The surface this binder covers is made mostly of loops: an extended stretch rich in leucine and methionine, and a neighbouring pair of prolines. It belongs to a cupin type-2 domain-containing protein, and an 84-residue minibinder meets it with three strands.

Target sequence: MSNQDSVPGTGRQTPSEGWKTAVTMLQDAAPISVPEGASAMTLHVEWEPGDPGTPPHRHSGPAFGYVIEGAVRFELEGELERVVEAGGTFWEPGGDPIHYQDGNALADARTRFVVTMMCAPGKPMLELVDAEELEQRAHLRAPRPTD

Starting binder: SKLEAWAAEKRREALAVARELAAALGPGARIVEVIEQVTRYPSPDGSELLVTAAFEVRVVSDRGPSLFMIQSEPVPAEELEDDD

Co-folded model of the target and the binder:
């Protein structure tokens, strides 16, 4: 018996006695460290075409992202910059590493993603890193492939 | 200072945007926290320093808590240096 439920005239459905669920692992982040007393929030973010994103910053705890549409530029201190396309994921541990790039990789289309962040109590969603500290930390940044 | 005046203007603009965003959540929405950060950072090609102001705005409404990040267009840091 073919599974042609979407074709006209066959509308065949087996009874829904099964409970089978298809599961695909998109992200297996490890190791993670969650700040004591952290709260979690999930944000929907939309960037217009060419949006440069947030300036270099830190998060107080781990963050996990899934790209709905478009492409996210992602660069964490110590790692090469990469582009995460729709259906892909990214994550960062928070704490000491600087997040250098998170802008829209597309000049001509919007990007949308969701991100769940676990933030230490009393801390903002992110903390911007100033130019003096960026210079002090420059030796920790991975070589940029296009620079 | 030019920087302080610029940042004060950006805060006023950000709060106006935040009030509109909060109002769209419903008549009972209230802004409960605004965290302002002003930073200087290198442009993508490294040729200059840019300044931006970012505002994390937390709002509580009947839908529960919401968060907005409002960020100014960056400007060259040179434009905000005080005249000698």

The extended stretch runs from the target's Pro124 to Asp130 and leads into a helix carrying Ala131 and Leu134. The proline pair is Pro55 and Pro56. Every structure and outcome here comes from computation, not measurement. Each step makes one change to the template, the best design so far.

## Step 1: R58I

Binder Arg58, on the second strand, only grazes target Met41, Lys123 and Met125. Is R58I an improvement or a regression?

Prediction: A regression.

Isoleucine makes no lasting contact with the target. Arginine's longer reach may have been worth something, even with so light a touch.

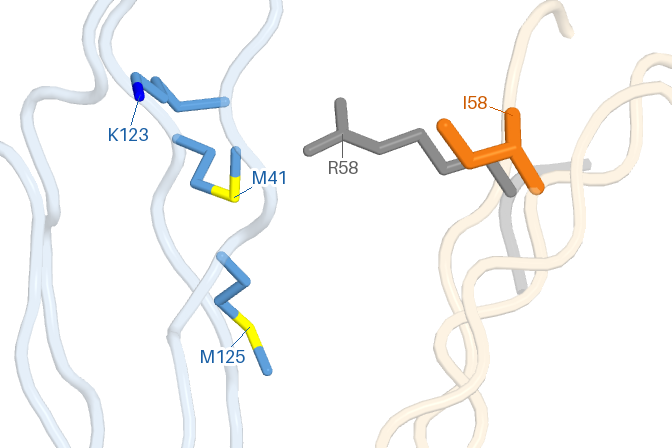
R58I, with the old side chain in gray, the new one in orange, and target Met41, Lys123 and Met125 in blue. These views use one predicted model apiece and draw its polar contacts as dashes; the description keeps to bonds found in a majority of the models.

## Step 2: R40F

On the first strand, binder Arg40 shares a backbone-to-backbone hydrogen bond with target Ala131. Does R40F make the binder stickier?

Prediction: No, far less sticky.

The variant has no reliable placement on the target. Phenylalanine could in principle make the same backbone bond, so that contact alone doesn't explain the loss.

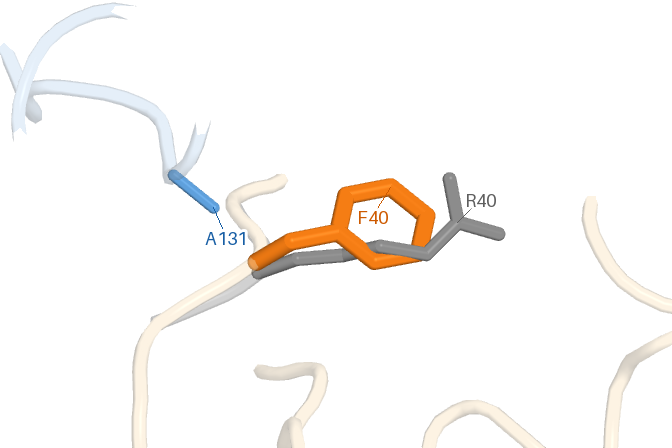
R40F beside target Ala131.

## Step 3: R40W

Tryptophan now replaces the same arginine, the backbone partner of target Ala131. Is R40W an upgrade?

Prediction: No, a steep downgrade.

Again, no convincing complex emerges. Both aromatic changes remove a charge and add a bulky ring, and either effect might unsettle this part of the strand.

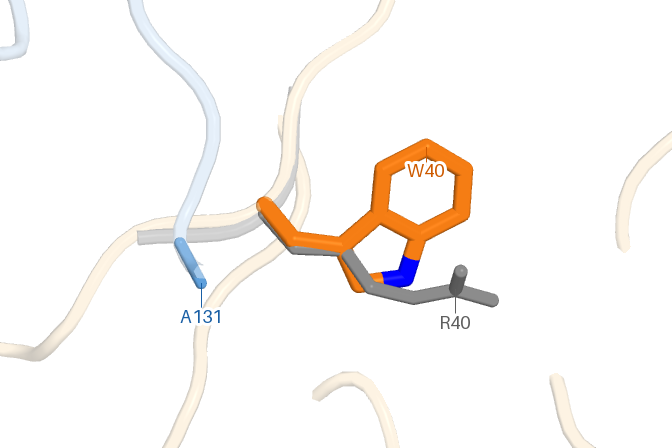
R40W beside target Ala131.

## Step 4: P42S

Binder Pro42 rests against Leu134 in the target's helix. Is P42S an upgrade over the template for binding?

Prediction: No, it's a major downgrade.

The binder's position becomes uncertain. Serine probably gives up both a nonpolar contact and the backbone restraint that proline's ring supplies.

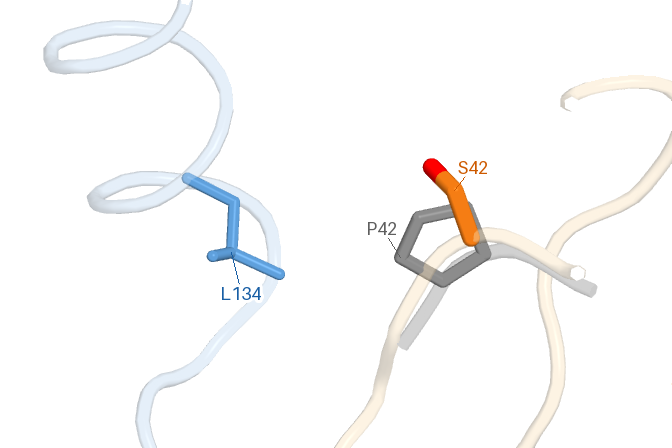
P42S near target Leu134.

## Step 5: E56L

Binder Glu56, on the second strand, lies against target Pro124 and Met125 and hydrogen-bonds to the latter's backbone. Does E56L impair binding?

Prediction: Yes, severely.

No dependable binding arrangement remains. Leucine looks suited to these nonpolar neighbours, but its side chain cannot accept a hydrogen bond, which likely matters here.

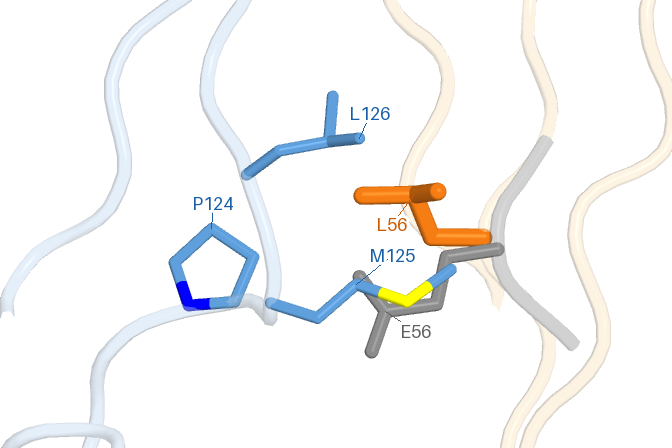
E56L with target Pro124, Met125 and Leu126.

## Step 6: E56I

Isoleucine takes a turn in place of that glutamate, which touches target Pro124 and Met125. For binding, is E56I an improvement or a regression?

Prediction: A regression.

Ile56 still touches Met125 but loses Pro124 and the hydrogen bond, again suggesting that the polar group matters. The contacts don't reveal why it costs less than leucine.

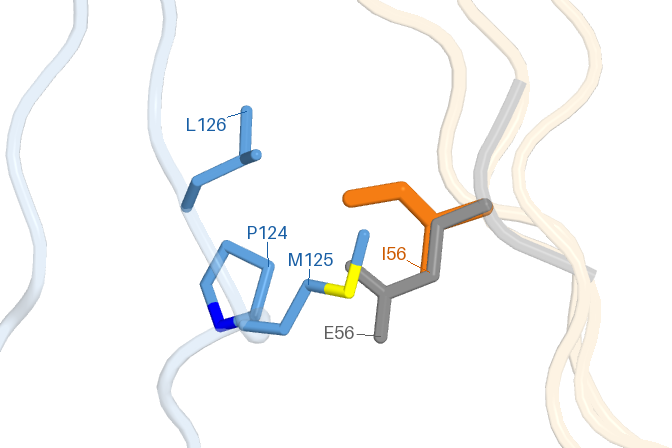
E56I with target Pro124, Met125 and Leu126.

## Step 7: Q37T

Binder Gln37, on the first strand, hydrogen-bonds to the backbone of target Leu126 and Leu128 and leans on Leu128. Does Q37T make the binder stickier?

Prediction: No, much less sticky.

The binder no longer docks convincingly. Threonine is polar too, but probably too short to bridge both backbone sites as glutamine's amide does.

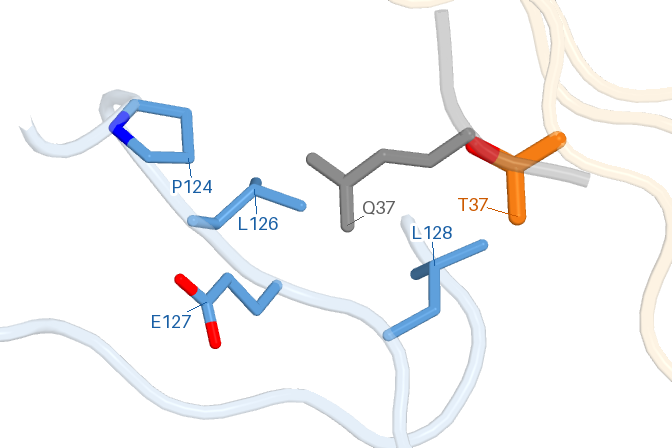
Q37T facing target Pro124, Leu126, Glu127 and Leu128.

## Step 8: A54G

Binder Ala54, on the second strand, just brushes target Leu128. Is A54G an upgrade?

Prediction: No, a large downgrade.

Glycine keeps no consistent target contact. Losing so faint a touch hardly explains the drop, but glycine's flexibility may also loosen the strand.

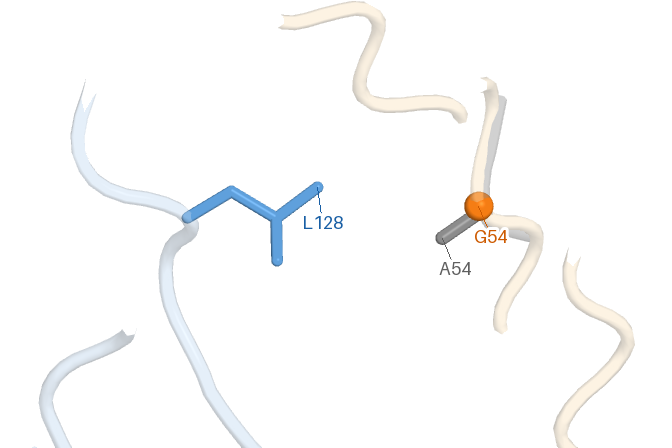
A54G near target Leu128.

## Step 9: Q37V

Back at binder Gln37, valine replaces the amide that bonds to target Leu126 and Leu128. Is Q37V an upgrade over the template?

Prediction: No, it's a sharp downgrade.

The modelled complex is unreliable. Valine and threonine both suit strands, so their shared failure points toward the loss of glutamine's reach and hydrogen bonds.

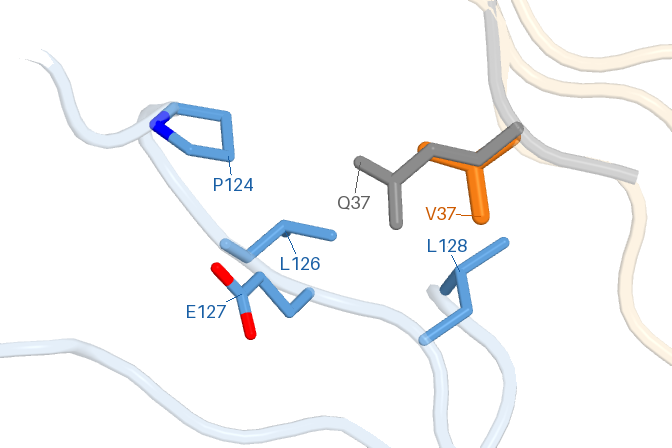
Q37V overlaid on the template's pose, with target Pro124, Leu126, Glu127 and Leu128.

## Step 10: I35E

Binder Ile35, on the first strand, sits against target Pro124. Does I35E impair binding?

Prediction: Yes, binding is impaired.

Glutamate keeps that contact, and binder Leu67 gains one with target Leu43. Even so, a charged side chain is probably a poorer partner for proline's nonpolar ring.

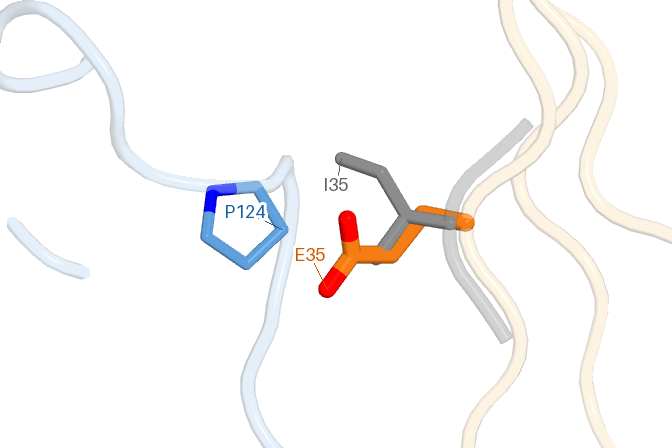
I35E beside target Pro124.

## Step 11: T39M

Binder Thr39, on the first strand, nestles against target Pro55 and Leu128 and hydrogen-bonds to the backbone of Val129. Is T39M an improvement or a regression?

Prediction: A large regression.

The binder finds no clear seat. Methionine lacks the hydroxyl and may be too long for this spot between two target loops.

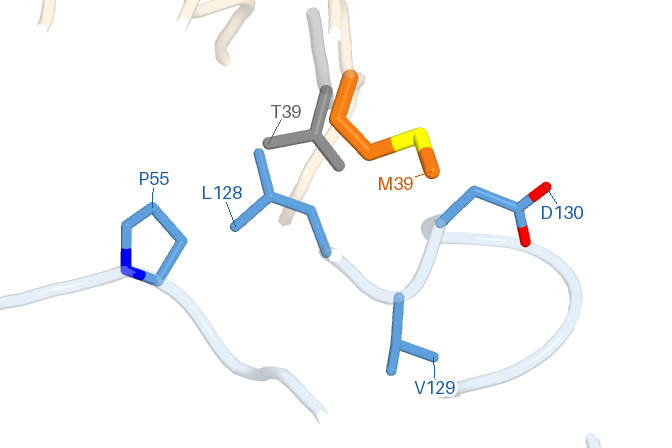
T39M among target Pro55, Leu128, Val129 and Asp130.

## Step 12: Y41R

Further along that strand, binder Tyr41 covers target Pro55 and Pro56. Does Y41R make the binder stickier?

Prediction: No, far less sticky.

No trustworthy pose results. Aromatic rings pair well with prolines, and flexible, charged arginine probably cannot reproduce that fit.

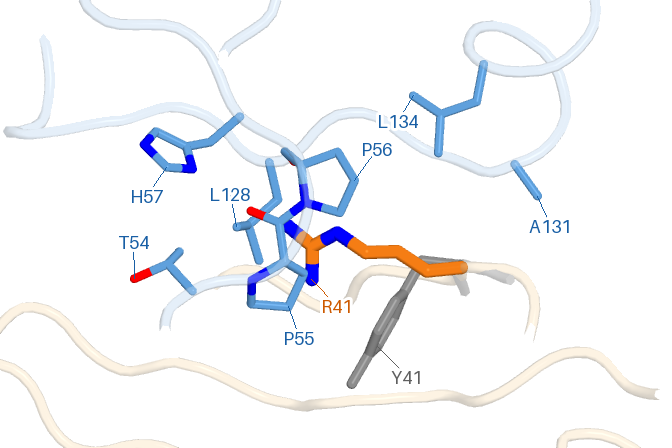
Y41R overlaid on the template's pose, with target residues including Pro55, Pro56 and His57.

## Step 13: L49K

Binder Leu49, on the second strand, makes only glancing contact with target Ala131. Is L49K an upgrade?

Prediction: No, a downgrade.

Lysine forms a salt bridge with target Glu135, and binder Gln71 gains a hydrogen bond to the backbone of target Gly53. These gains leave the decline unexplained, though leucine may better support the binder's own fold.

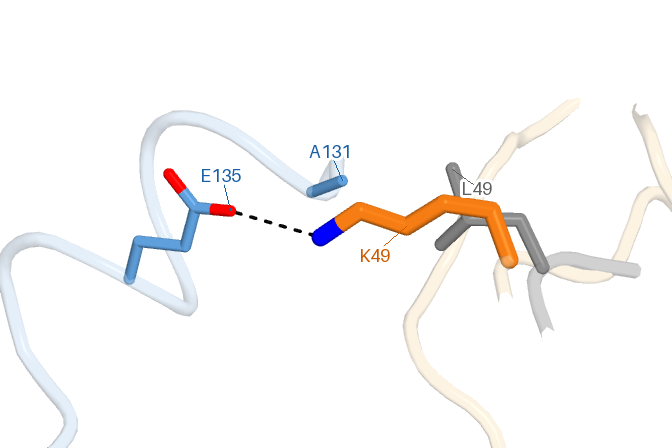
L49K with target Ala131 and Glu135.

## Step 14: I35M

Methionine now replaces binder Ile35, the neighbour of target Pro124. Is I35M an upgrade over the template for binding?

Prediction: No, it's a downgrade.

Met35 touches target Lys123 as well as Pro124. Since glutamate also falls short, isoleucine's compact, branched shape may count for more than extra reach.

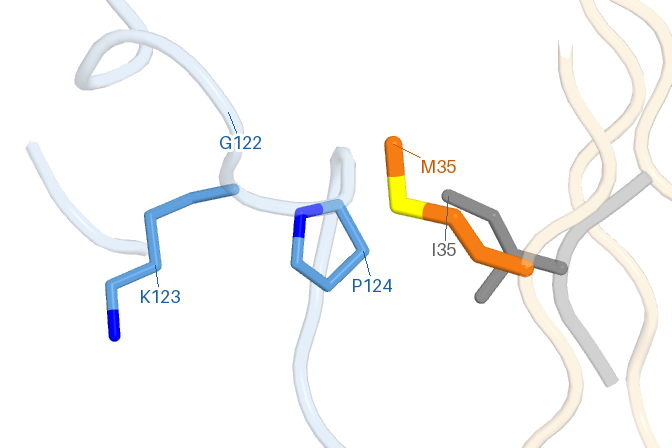
I35M alongside target Gly122, Lys123 and Pro124.

## Step 15: A54L

Leucine replaces binder Ala54, which scarcely reaches target Leu128. Does A54L impair binding?

Prediction: No, it improves binding.

Leu54 presses against target Leu126 and Leu128, probably filling nonpolar space that alanine leaves open. That also fits the loss with glycine, which is smaller still. A54L joins the template.

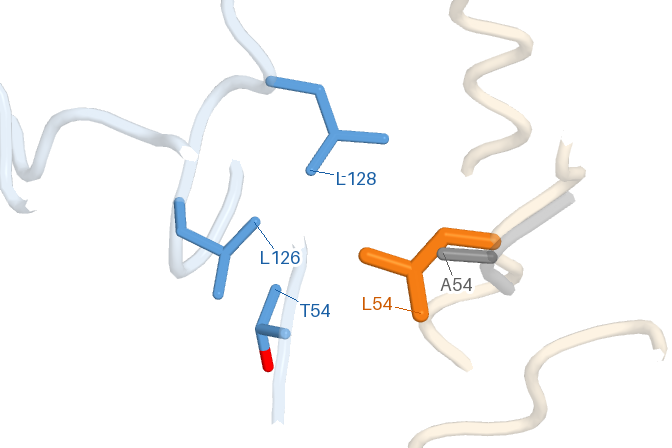
A54L with target Thr54, Leu126 and Leu128.

## Step 16: T39W

In the updated template, binder Thr39 rests on target Leu128. Is T39W an improvement or a regression?

Prediction: A severe regression.

The binder cannot be placed with confidence. Together with the methionine result, this suggests little room for a large side chain.

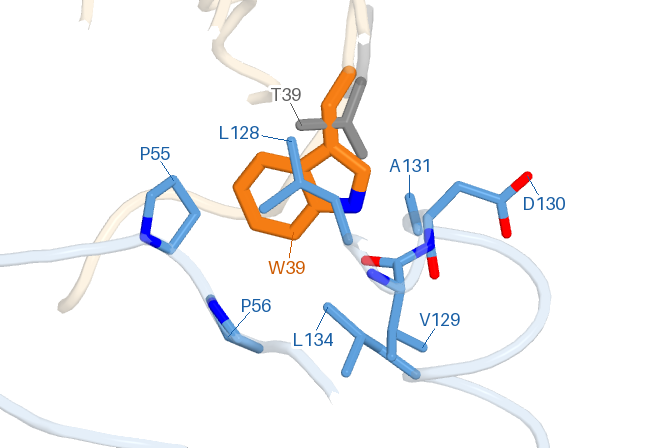
T39W amid target residues including Pro55, Pro56, Leu128 and Val129.

## Step 17: P44R

Binder Pro44 sits in a loop, with no persistent target contact. Does P44R make the binder stickier?

Prediction: Yes, stickier.

Arg44 forms a salt bridge with target Glu81, hydrogen-bonds to Gln101 and lies against Arg73. These gains apparently outweigh having the positive charges of target Arg73 and Arg144 close by. P44R joins the template.

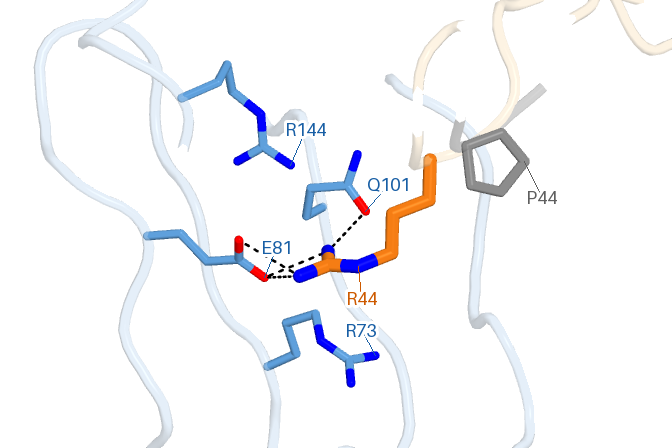
P44R with target Arg73, Glu81, Gln101 and Arg144.

## What this target wants

The best design carries A54L and P44R. It is predicted to bind far better than the starting binder, with a confidently modelled interface.

Final binder: SKLEAWAAEKRREALAVARELAAALGPGARIVEVIEQVTRYPSRDGSELLVTALFEVRVVSDRGPSLFMIQSEPVPAEELEDDD

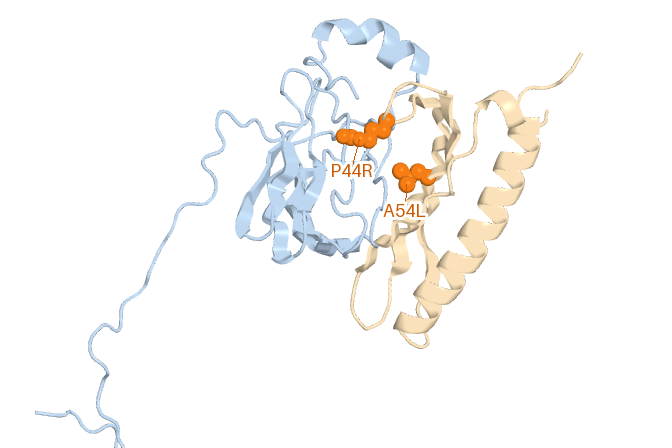
The final complex, with the target in pale blue, the binder in pale orange, and the A54L and P44R side chains as orange spheres.

The predictions favor a binder that hydrogen-bonds to the target's backbone between Met125 and Ala131. On the binder, that means long polar side chains at Gln37 and Glu56 and a small hydroxyl-bearing one at Thr39. Arg40 bonds through its backbone, yet is still preferred to either aromatic tried.

Around those bonds, they favor well-fitted nonpolar contacts: branched Ile35 on target Pro124, aromatic Tyr41 on the proline pair, rigid Pro42 on target Leu134, and Leu54 on target Leu126 and Leu128. A long, positive side chain at binder position 44 extends the interface to target Glu81 and Gln101. Binder Thr52, Leu67, Met69 and Gln71 also touch the target, but remain untested.

The predictions argue against removing the hydrogen-bonding groups, adding bulk at binder position 39, placing charge at 35 or 41, or putting glycine at 54. They also favor keeping binder Leu49 and Arg58, despite their faint contacts. As L49K and I35M illustrate, an added contact does not by itself make a design better.